# Side-chain swaps in a minibinder against the PexRD54 WY domain-containing protein

The target is the RxLR effector PexRD54, a WY domain-containing protein from Phytophthora.

Target sequence: MMKTVREYYHDISLVDMIVSAMKASSTEKIAKRMELELFRNWHAVSHKTPDDIFQILELDEAGSMLLASPLLDMWIRYLTAFNKQTPSEKTSIIGTFLKYYDESELSQMIITAKGNTNTEKLASNLEDALSLYKNS

Starting binder sequence: SEALLAIAAKMRAHARGRGQEEGLRRIQEKYDEIAELARRGASEDEMEDVLFEAVRIFLSLRQ

A model of the two together, with the target as the first chain:
């Protein structure tokens, strides 16, 4: 149901600061350091899984904007780090997406994202992953 | 630098807006430390280290 808004306000505020700071060369270095500290806190202190972070970043509510979101980029970086550190609980991008979006929604998002140079590589990779998932 | 102070100010504003008096004080101390380092012409790395400490404080406030 509705989580207490208070629990995640600091995380979301920091995420916004990190995303903004990543956009400028003068602050990119500190933004990366801030992100690593946030990831350490999520993993080692708060014990959050990639599924938890997907919801905290509200990517489950992103709809058609999912594949273009800078928050998705951050989530993928967290998932990658998590899978390396905790291989026994490894999760996939497509497996997570299918918990929150049906195949029809994802297929439409993928088609749209293939038409944008900024997202076409991600879209192509997701198309391949979805095909493999469906044939498994 | 000015960008680092802007980031610290955002954390300060968040703590102030939520009435977190002890957190606000701790973040204000880090802001002031960065400002002093900037006035002395200290390296960006020194200022970034202080900002990193502010980030750890900021995350501790979500209790």
């Amino acid at each position: 149901m509705m989580k207490t808004v208070r629990e995640y306000y600091h995380d979301i505020s920091l995420v916004d600061m990190i995303v903004s700071a990543m956009k400028a060369s003068s602050t990119e270095k500190i933004a990366k350091r801030m992100e690593l500290e946030l990831f350490r806190n999520w993993h080692a202190v708060s014990h959050k899984t990639p599924d938890d972070i997907f919801q905290i970043l509200e990517l489950d509510e992103a709809g058609s904007m999912l594949l273009a979101s800078p928050l998705l980029d951050m989530w993928i970086r967290y998932l990658t780090a998590f899978n390396k550190q905790t291989p026994s609980e490894k999760t996939s991008i497509i497996g997570t997406f299918l918990k929150y979006y049906d195949e029809s929604e994802l297929s439409q998002m993928i088609i749209t994202a293939k038409g944008n140079t900024n997202t076409e590589k991600l879209a192509s990779n997701l198309e391949d992953a979805l095909s493999l998932y469906k044939n498994s | 630098s000015e960008a680092l102070l802007a980031i610290a100010a955002k954390m300060r504003a968040h703590a102030r807006g939520r009435g977190q008096e002890e957190g606000l004080r701790r973040i204000q101390e880090k802001y002031d430390e960065i400002a002093e380092l900037a006035r002395r012409g200290a390296s960006e790395d020194e200022m970034e280290d202080v900002l990193f400490e502010a980030v750890r404080i900021f995350l501790s406030l979500r209790q």

All structures and effects on binding described here are computational predictions, not measurements.

## 1. Lys10Ser + Glu48Trp + Leu61Gln

With Lys10Ser + Glu48Trp + Leu61Gln, the design ranks far lower than the starting binder, which remains the template for further swaps. In the template, Lys10 rests on target Met17, Leu61 on target His10, and Glu48 pairs with target Lys29 while touching Ile30. The variant cannot be placed reliably on the target, so its contacts are unknown and no single swap can be blamed.

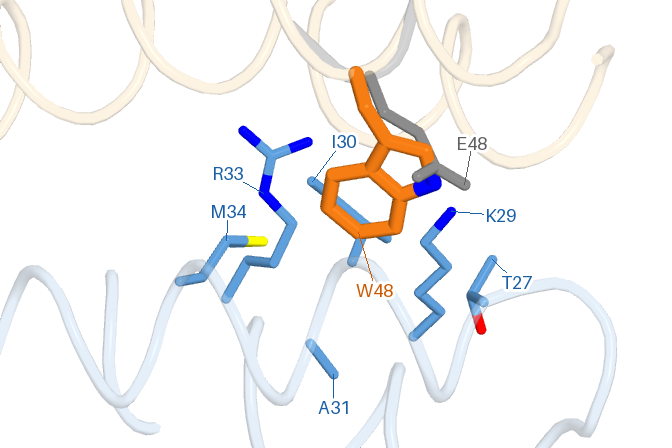
Glu48Trp is overlaid on the template's pose, with the old side chain gray, the new one orange and target residues, including Lys29, Ile30 and Arg33, blue. Dashes in these pictures mark polar contacts in a single prediction; a bond that most other predictions lack is treated as absent in the text.

## 2. Asp49Pro

Asp49Pro is predicted to impair binding and is not kept. Asp49, in binder helix 3, forms a salt bridge with target Arg33, whereas proline makes no stable contact. The bridge from binder Glu48 to target Lys29 also disappears. Besides removing a complementary charge, proline lacks a backbone amide hydrogen and may distort the helix.

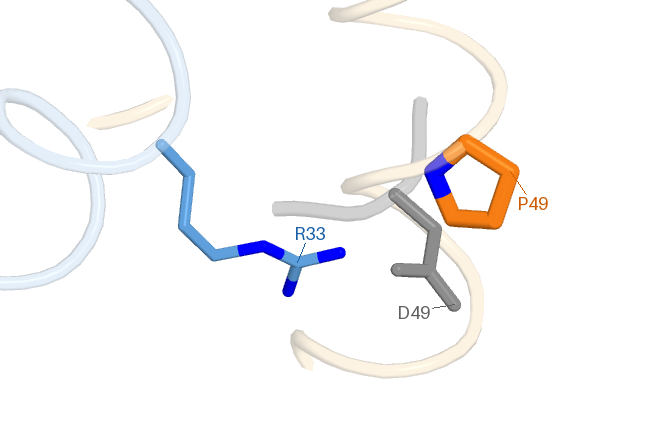
Asp49Pro is shown with target Arg33.

## 3. Arg62Pro

Arg62Pro ranks higher and becomes the template. Arg62, in the binder's C-terminal loop, touches target His10, forms a salt bridge with Asp11 and hydrogen-bonds to Asn41 and Ser46. Pro62 makes only a backbone hydrogen bond to target His10. Elsewhere, binder Asp45 and Glu48 lose their bridges to target Lys29, and Glu48 gains one to target Arg33. The contacts alone do not explain the gain; proline may stiffen the loop in a shape that suits the target.

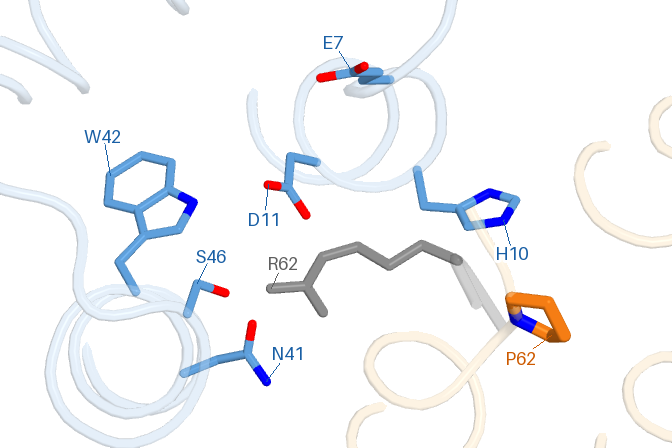
Arg62Pro is shown with target His10, Asp11, Asn41 and Ser46.

## 4. Leu51Ile

Predicted affinity is lower with Leu51Ile, so leucine stays. Leu51, in helix 3, only grazes target Ile30. Isoleucine sits against it more fully, and binder Asp45 and Glu48 regain their bridges to target Lys29. These gains do not account for the decline, which might reflect the poorer fit of a β-branched side chain in a helix.

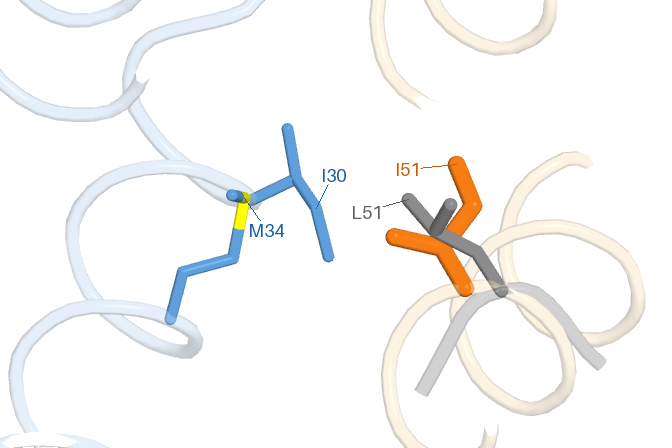
Leu51Ile is shown with target Ile30 and Met34.

## 5. Ser1Met + Leu61Phe

Ser1Met + Leu61Phe scores far below the template and is dropped. Neither serine nor methionine at the binder's N terminus engages the target consistently, and loop residue 61 lies against target His10 as either leucine or phenylalanine. The contacts offer no reason for so large a loss, and the two swaps cannot be separated.

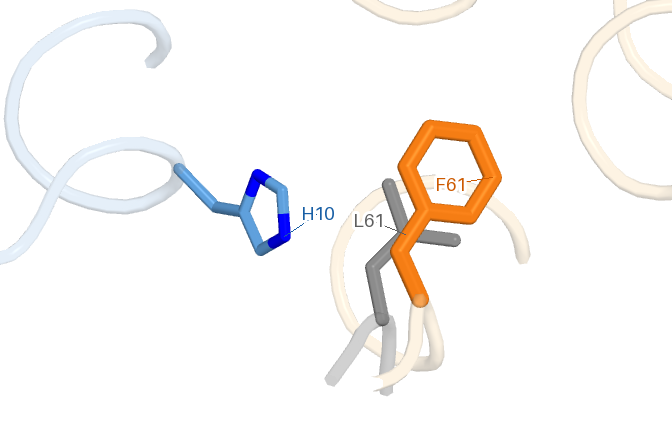
Leu61Phe is shown with target His10.

## 6. His14Trp + Pro62Leu

His14Trp + Pro62Leu is predicted to impair binding severely, and the template stands. His14, in binder helix 1, nestles among target Tyr9, His10 and Ser13 and hydrogen-bonds to the latter two. Tryptophan retains only Ser13. Leu62 touches target His10 without proline's backbone hydrogen bond, and binder Phe58 and Leu61 lose contact with that histidine. Together, the swaps probably loosen the fit around target His10.

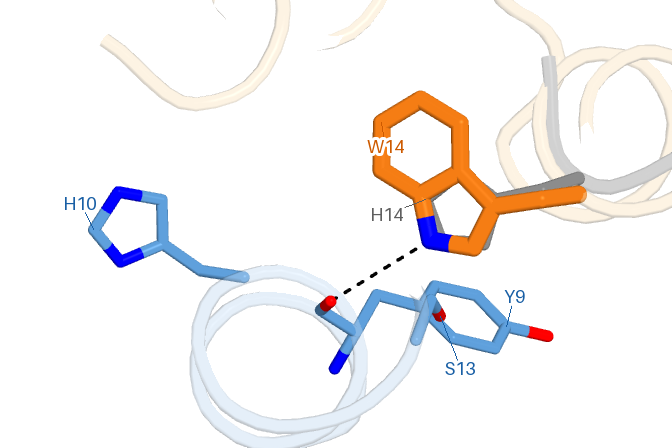
His14Trp is shown with target Tyr9, His10 and Ser13.

## 7. Lys10Ile + His14Glu + Arg18Asp

Lys10Ile + His14Glu + Arg18Asp, all in helix 1, ranks lower and is not carried forward. Ile10 preserves the contact with target Met17, and Glu14 still reaches target Tyr9, His10 and Ser13, with altered hydrogen bonds. The short Asp18 loses arginine's contacts with target Tyr9 and His10. Binder Met11 also leaves target Met17, and binder Phe58 leaves target Leu14. Reduced packing is a plausible cause, though no swap is isolated.

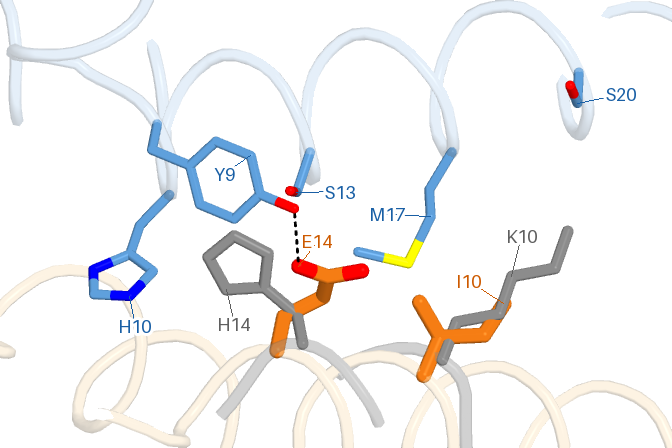
His14Glu and Lys10Ile are shown with target Tyr9, His10, Ser13 and Met17.

## 8. Ala3Phe + Gln20Asn + Phe52Leu

Predicted affinity is higher with Ala3Phe + Gln20Asn + Phe52Leu, and all three enter the template. In helix 1, Ala3 hardly reaches target Thr27, whereas Phe3 covers target Ala21, Thr27 and Ile30. Shortening loop residue 20 removes its contact with target His10. In helix 3, Leu52 keeps phenylalanine's contacts with target Ile30, Arg33 and Met34, but not Glu37. Either wider nonpolar coverage or a better fit at position 52 could contribute; this design cannot distinguish them.

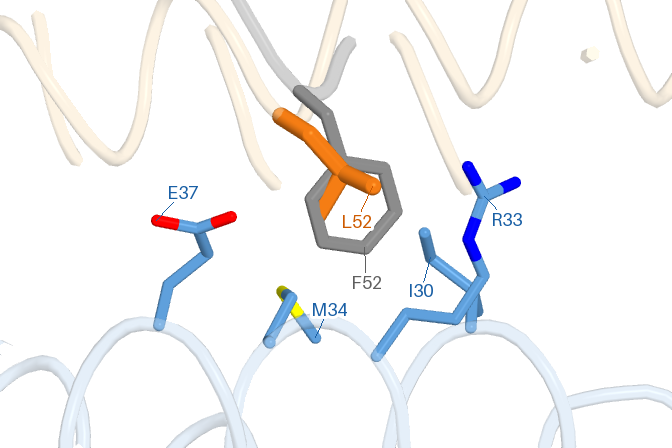
Phe52Leu is shown with target Ile30, Arg33, Met34 and Glu37.

## 9. Leu51Trp

Leu51Trp ranks far lower and is discarded. Leucine contacts target Ile30, and tryptophan extends to Met34 as well. Across the interface, however, binder His14 loses its packing against target Tyr9 and Ser13 and its hydrogen bond to Ser13. The bulky ring may shift the whole binder, gaining a local contact at the expense of distant ones.

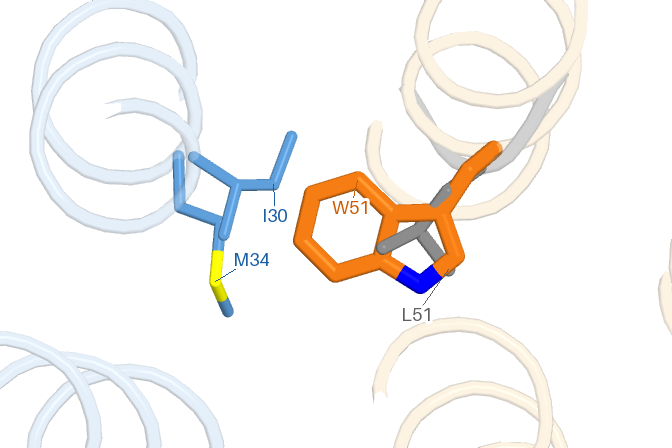
Leu51Trp is shown with target Ile30 and Met34.

## 10. Asn20Gln + Leu24Ala

Asn20Gln + Leu24Ala is predicted to improve binding and becomes the template. The restored glutamine, one methylene longer than asparagine, hydrogen-bonds to target His10, where Asn20 has no lasting contact. Position 24, in binder helix 2, has no regular target partner before or after. Binder Met11, Arg18 and Phe58 gain contacts with target Met17, His10 and Ser13, respectively. Glutamine's reach may help, but an indirect effect of Ala24 on the helical bundle is also possible.

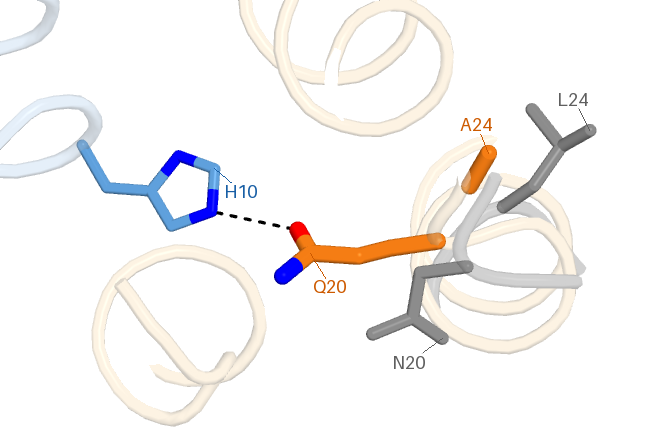
Asn20Gln and Leu24Ala are shown with target His10.

## 11. Leu59Phe

With Leu59Phe, predicted affinity is much lower, and leucine is retained. Leu59, in helix 3, fits against target Leu14, Leu38 and Asn41. Phenylalanine keeps these and adds Glu37, but contacts along binder helix 1 rearrange: Met11 moves from target Met17 to Leu14, His14 loses its hydrogen bond to target Tyr9, and Arg18 leaves that tyrosine. The ring may be too large to fit without displacing the binder.

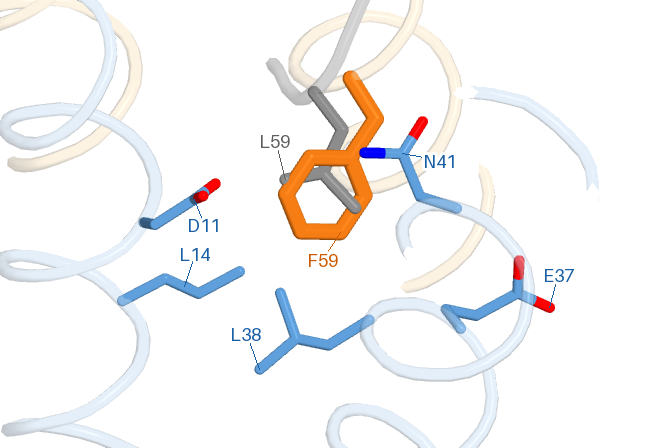
Leu59Phe is shown with target Leu14, Glu37, Leu38 and Asn41.

## 12. Leu51Gly + Leu59Tyr

Leu51Gly + Leu59Tyr scores far below the template and is not kept. Gly51 gives up target Ile30 and only brushes Met34. Tyr59 keeps target Leu38 and Asn41, adding a backbone hydrogen bond to the latter, but loses Leu14. Binder Leu4 and Met11 also lose their target partners. Glycine probably leaves a gap and weakens helix 3, while tyrosine may crowd its site; their shares of the loss are unknown.

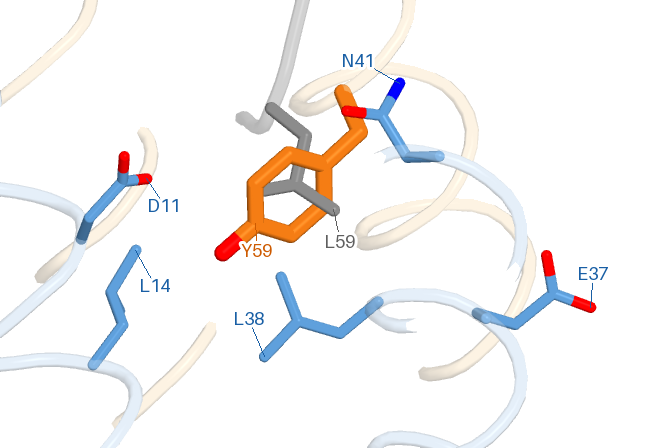
Leu59Tyr is shown with target Leu14, Leu38 and Asn41.

## 13. Phe3Ala

Phe3Ala leaves predicted affinity essentially unchanged, and the template keeps Phe3. Alanine gives up the ring's contacts with target Ala21 and Ile30 and only skims Thr27, while binder Ile7 moves from target Met17 to Met34. The ring thus appears dispensable here, which makes it a doubtful source of the gain in design 8.

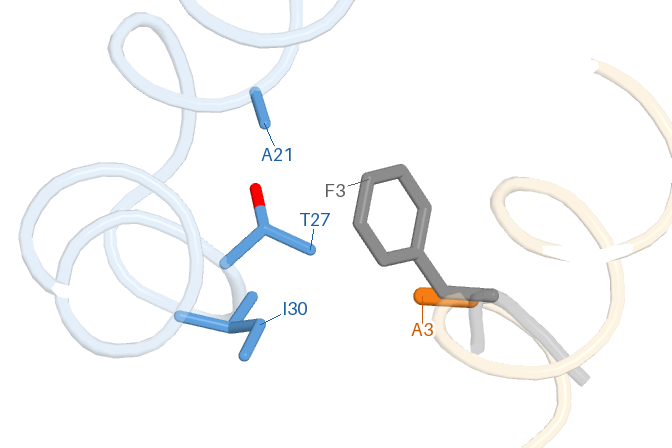
Phe3Ala is shown with target Ala21, Thr27 and Ile30.

## 14. Leu52Trp

Leu52Trp is predicted to impair binding greatly, so Leu52 stays. Both side chains lie against target Ile30, Arg33 and Met34. The differences appear in binder helix 1, where Ile7 and Met11 leave target Met17 and His14 trades a hydrogen bond with target Tyr9 for one with His10. As at position 51, extra bulk on helix 3 may change how helix 1 sits.

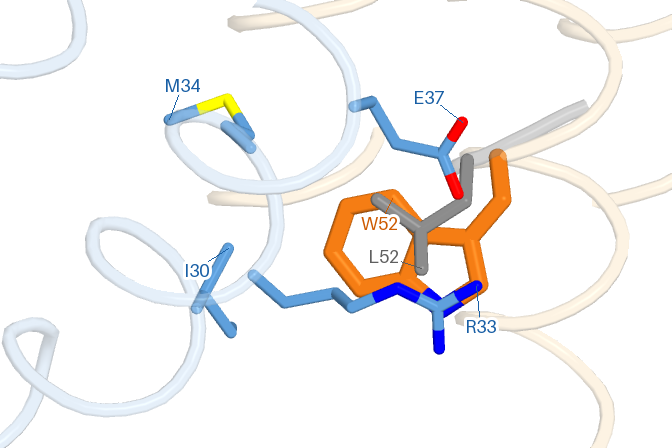
Leu52Trp is shown with target Ile30, Arg33, Met34 and Glu37.

## 15. Ile7Phe

Ile7Phe ranks about level with the template and is not adopted. Ile7, in helix 1, touches target Met17, whereas phenylalanine reaches target Ala21, Ile30 and Met34. Binder Phe3 meanwhile loses target Ala21 and Ile30. The two rings seem to compete for one patch, which would explain the lack of a net gain.

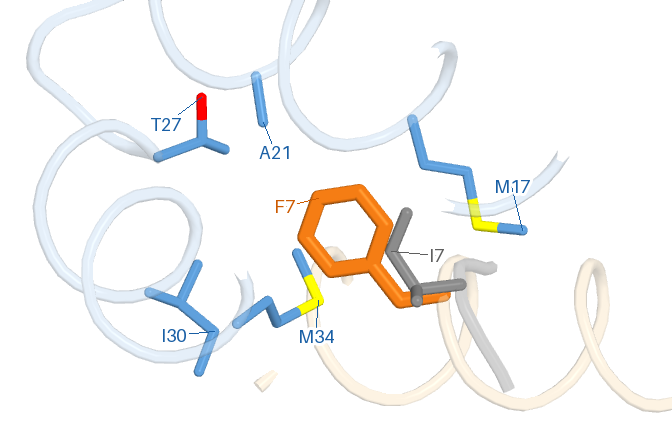
Ile7Phe is shown with target Met17, Ala21, Ile30 and Met34.

## 16. Phe58Ser + Gln63Arg

Phe58Ser + Gln63Arg scores below the template and is dropped. Phe58, in helix 3, lies against target His10 and Ser13, while serine scarcely reaches His10. The terminal Gln63 hydrogen-bonds to the target backbone at Tyr9, His10 and Asp11, and to the Asp11 side chain. Arginine instead touches target Glu7 and Tyr8 and bonds to Ser46. Binder Gln20 and Pro62 also lose their hydrogen bonds to target His10, suggesting that the pair of swaps undoes the network around it.

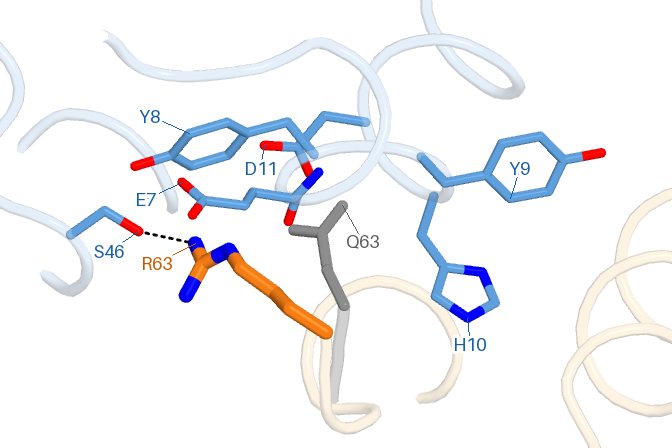
Gln63Arg is shown with target Glu7, Tyr8, Tyr9, His10, Asp11 and Ser46.

## 17. Leu4Lys + Leu59Phe

Leu4Lys + Leu59Phe ranks far lower, leaving the template in place. In helix 1, the charged Lys4 loses leucine's nonpolar contact with target Ile30. Phe59 adds target Asp11 to leucine's contacts, and binder His14 again loses its hydrogen bond to target Tyr9. Because Leu59Phe alone causes a large drop in design 11, the cost of Leu4Lys is uncertain.

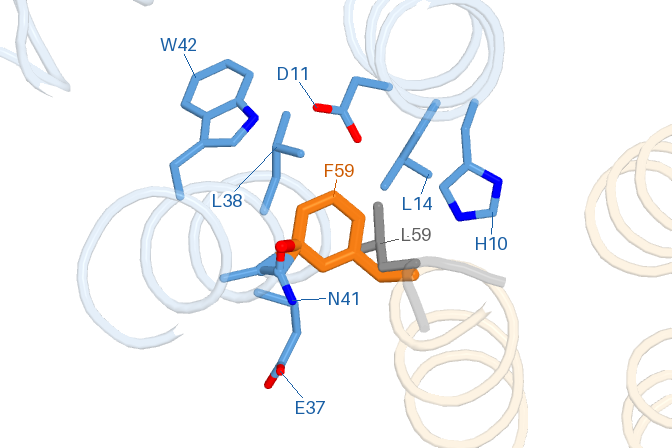
Leu59Phe is shown with target Asp11, Leu14, Leu38 and Asn41.

## Final design and target preferences

Design 10 is the best overall and ranks far higher than the starting binder. Its net swaps are Ala3Phe + Leu24Ala + Phe52Leu + Arg62Pro, and its interface is predicted with confidence.

Final binder sequence: SEFLLAIAAKMRAHARGRGQEEGARRIQEKYDEIAELARRGASEDEMEDVLLEAVRIFLSLPQ

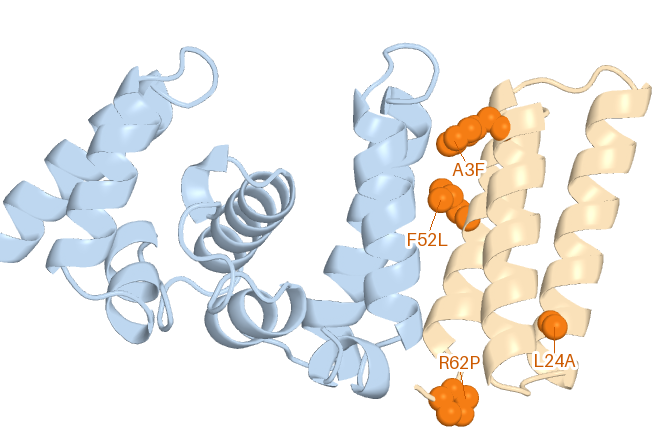
The final complex is shown with the target pale blue, the binder pale orange and side chains that differ from the start as orange spheres.

The predictions favor medium-sized aliphatic side chains on binder helix 3, where Leu51, Leu52, Val55 and Leu59 cover target Leu14, Ile30, Met34 and Leu38. Complementary charges border this core: binder Asp45, Glu48 and Asp49 face target Lys29 and Arg33, and binder Arg56 pairs with target Glu37. Helix 1 extends the packing, with Leu4 on target Ile30 and Ile7, Lys10 and Met11 on target Met17. Positions 3 and 7 each tolerate a change in nonpolar size.

Around target Tyr9, His10 and Ser13, the favored arrangement combines hydrogen bonds from binder His14, Gln20 and Gln63, packing from Arg18 and Phe58, and proline at loop position 62. Of these, only Pro62 is supported by a single swap.

The predictions disfavor tryptophan at binder positions 51 and 52, isoleucine at 51, an aromatic ring at 59 and proline at helical position 49. Extra bulk on helix 3 repeatedly accompanies lost contacts on helix 1, so a swap is best judged across the whole interface.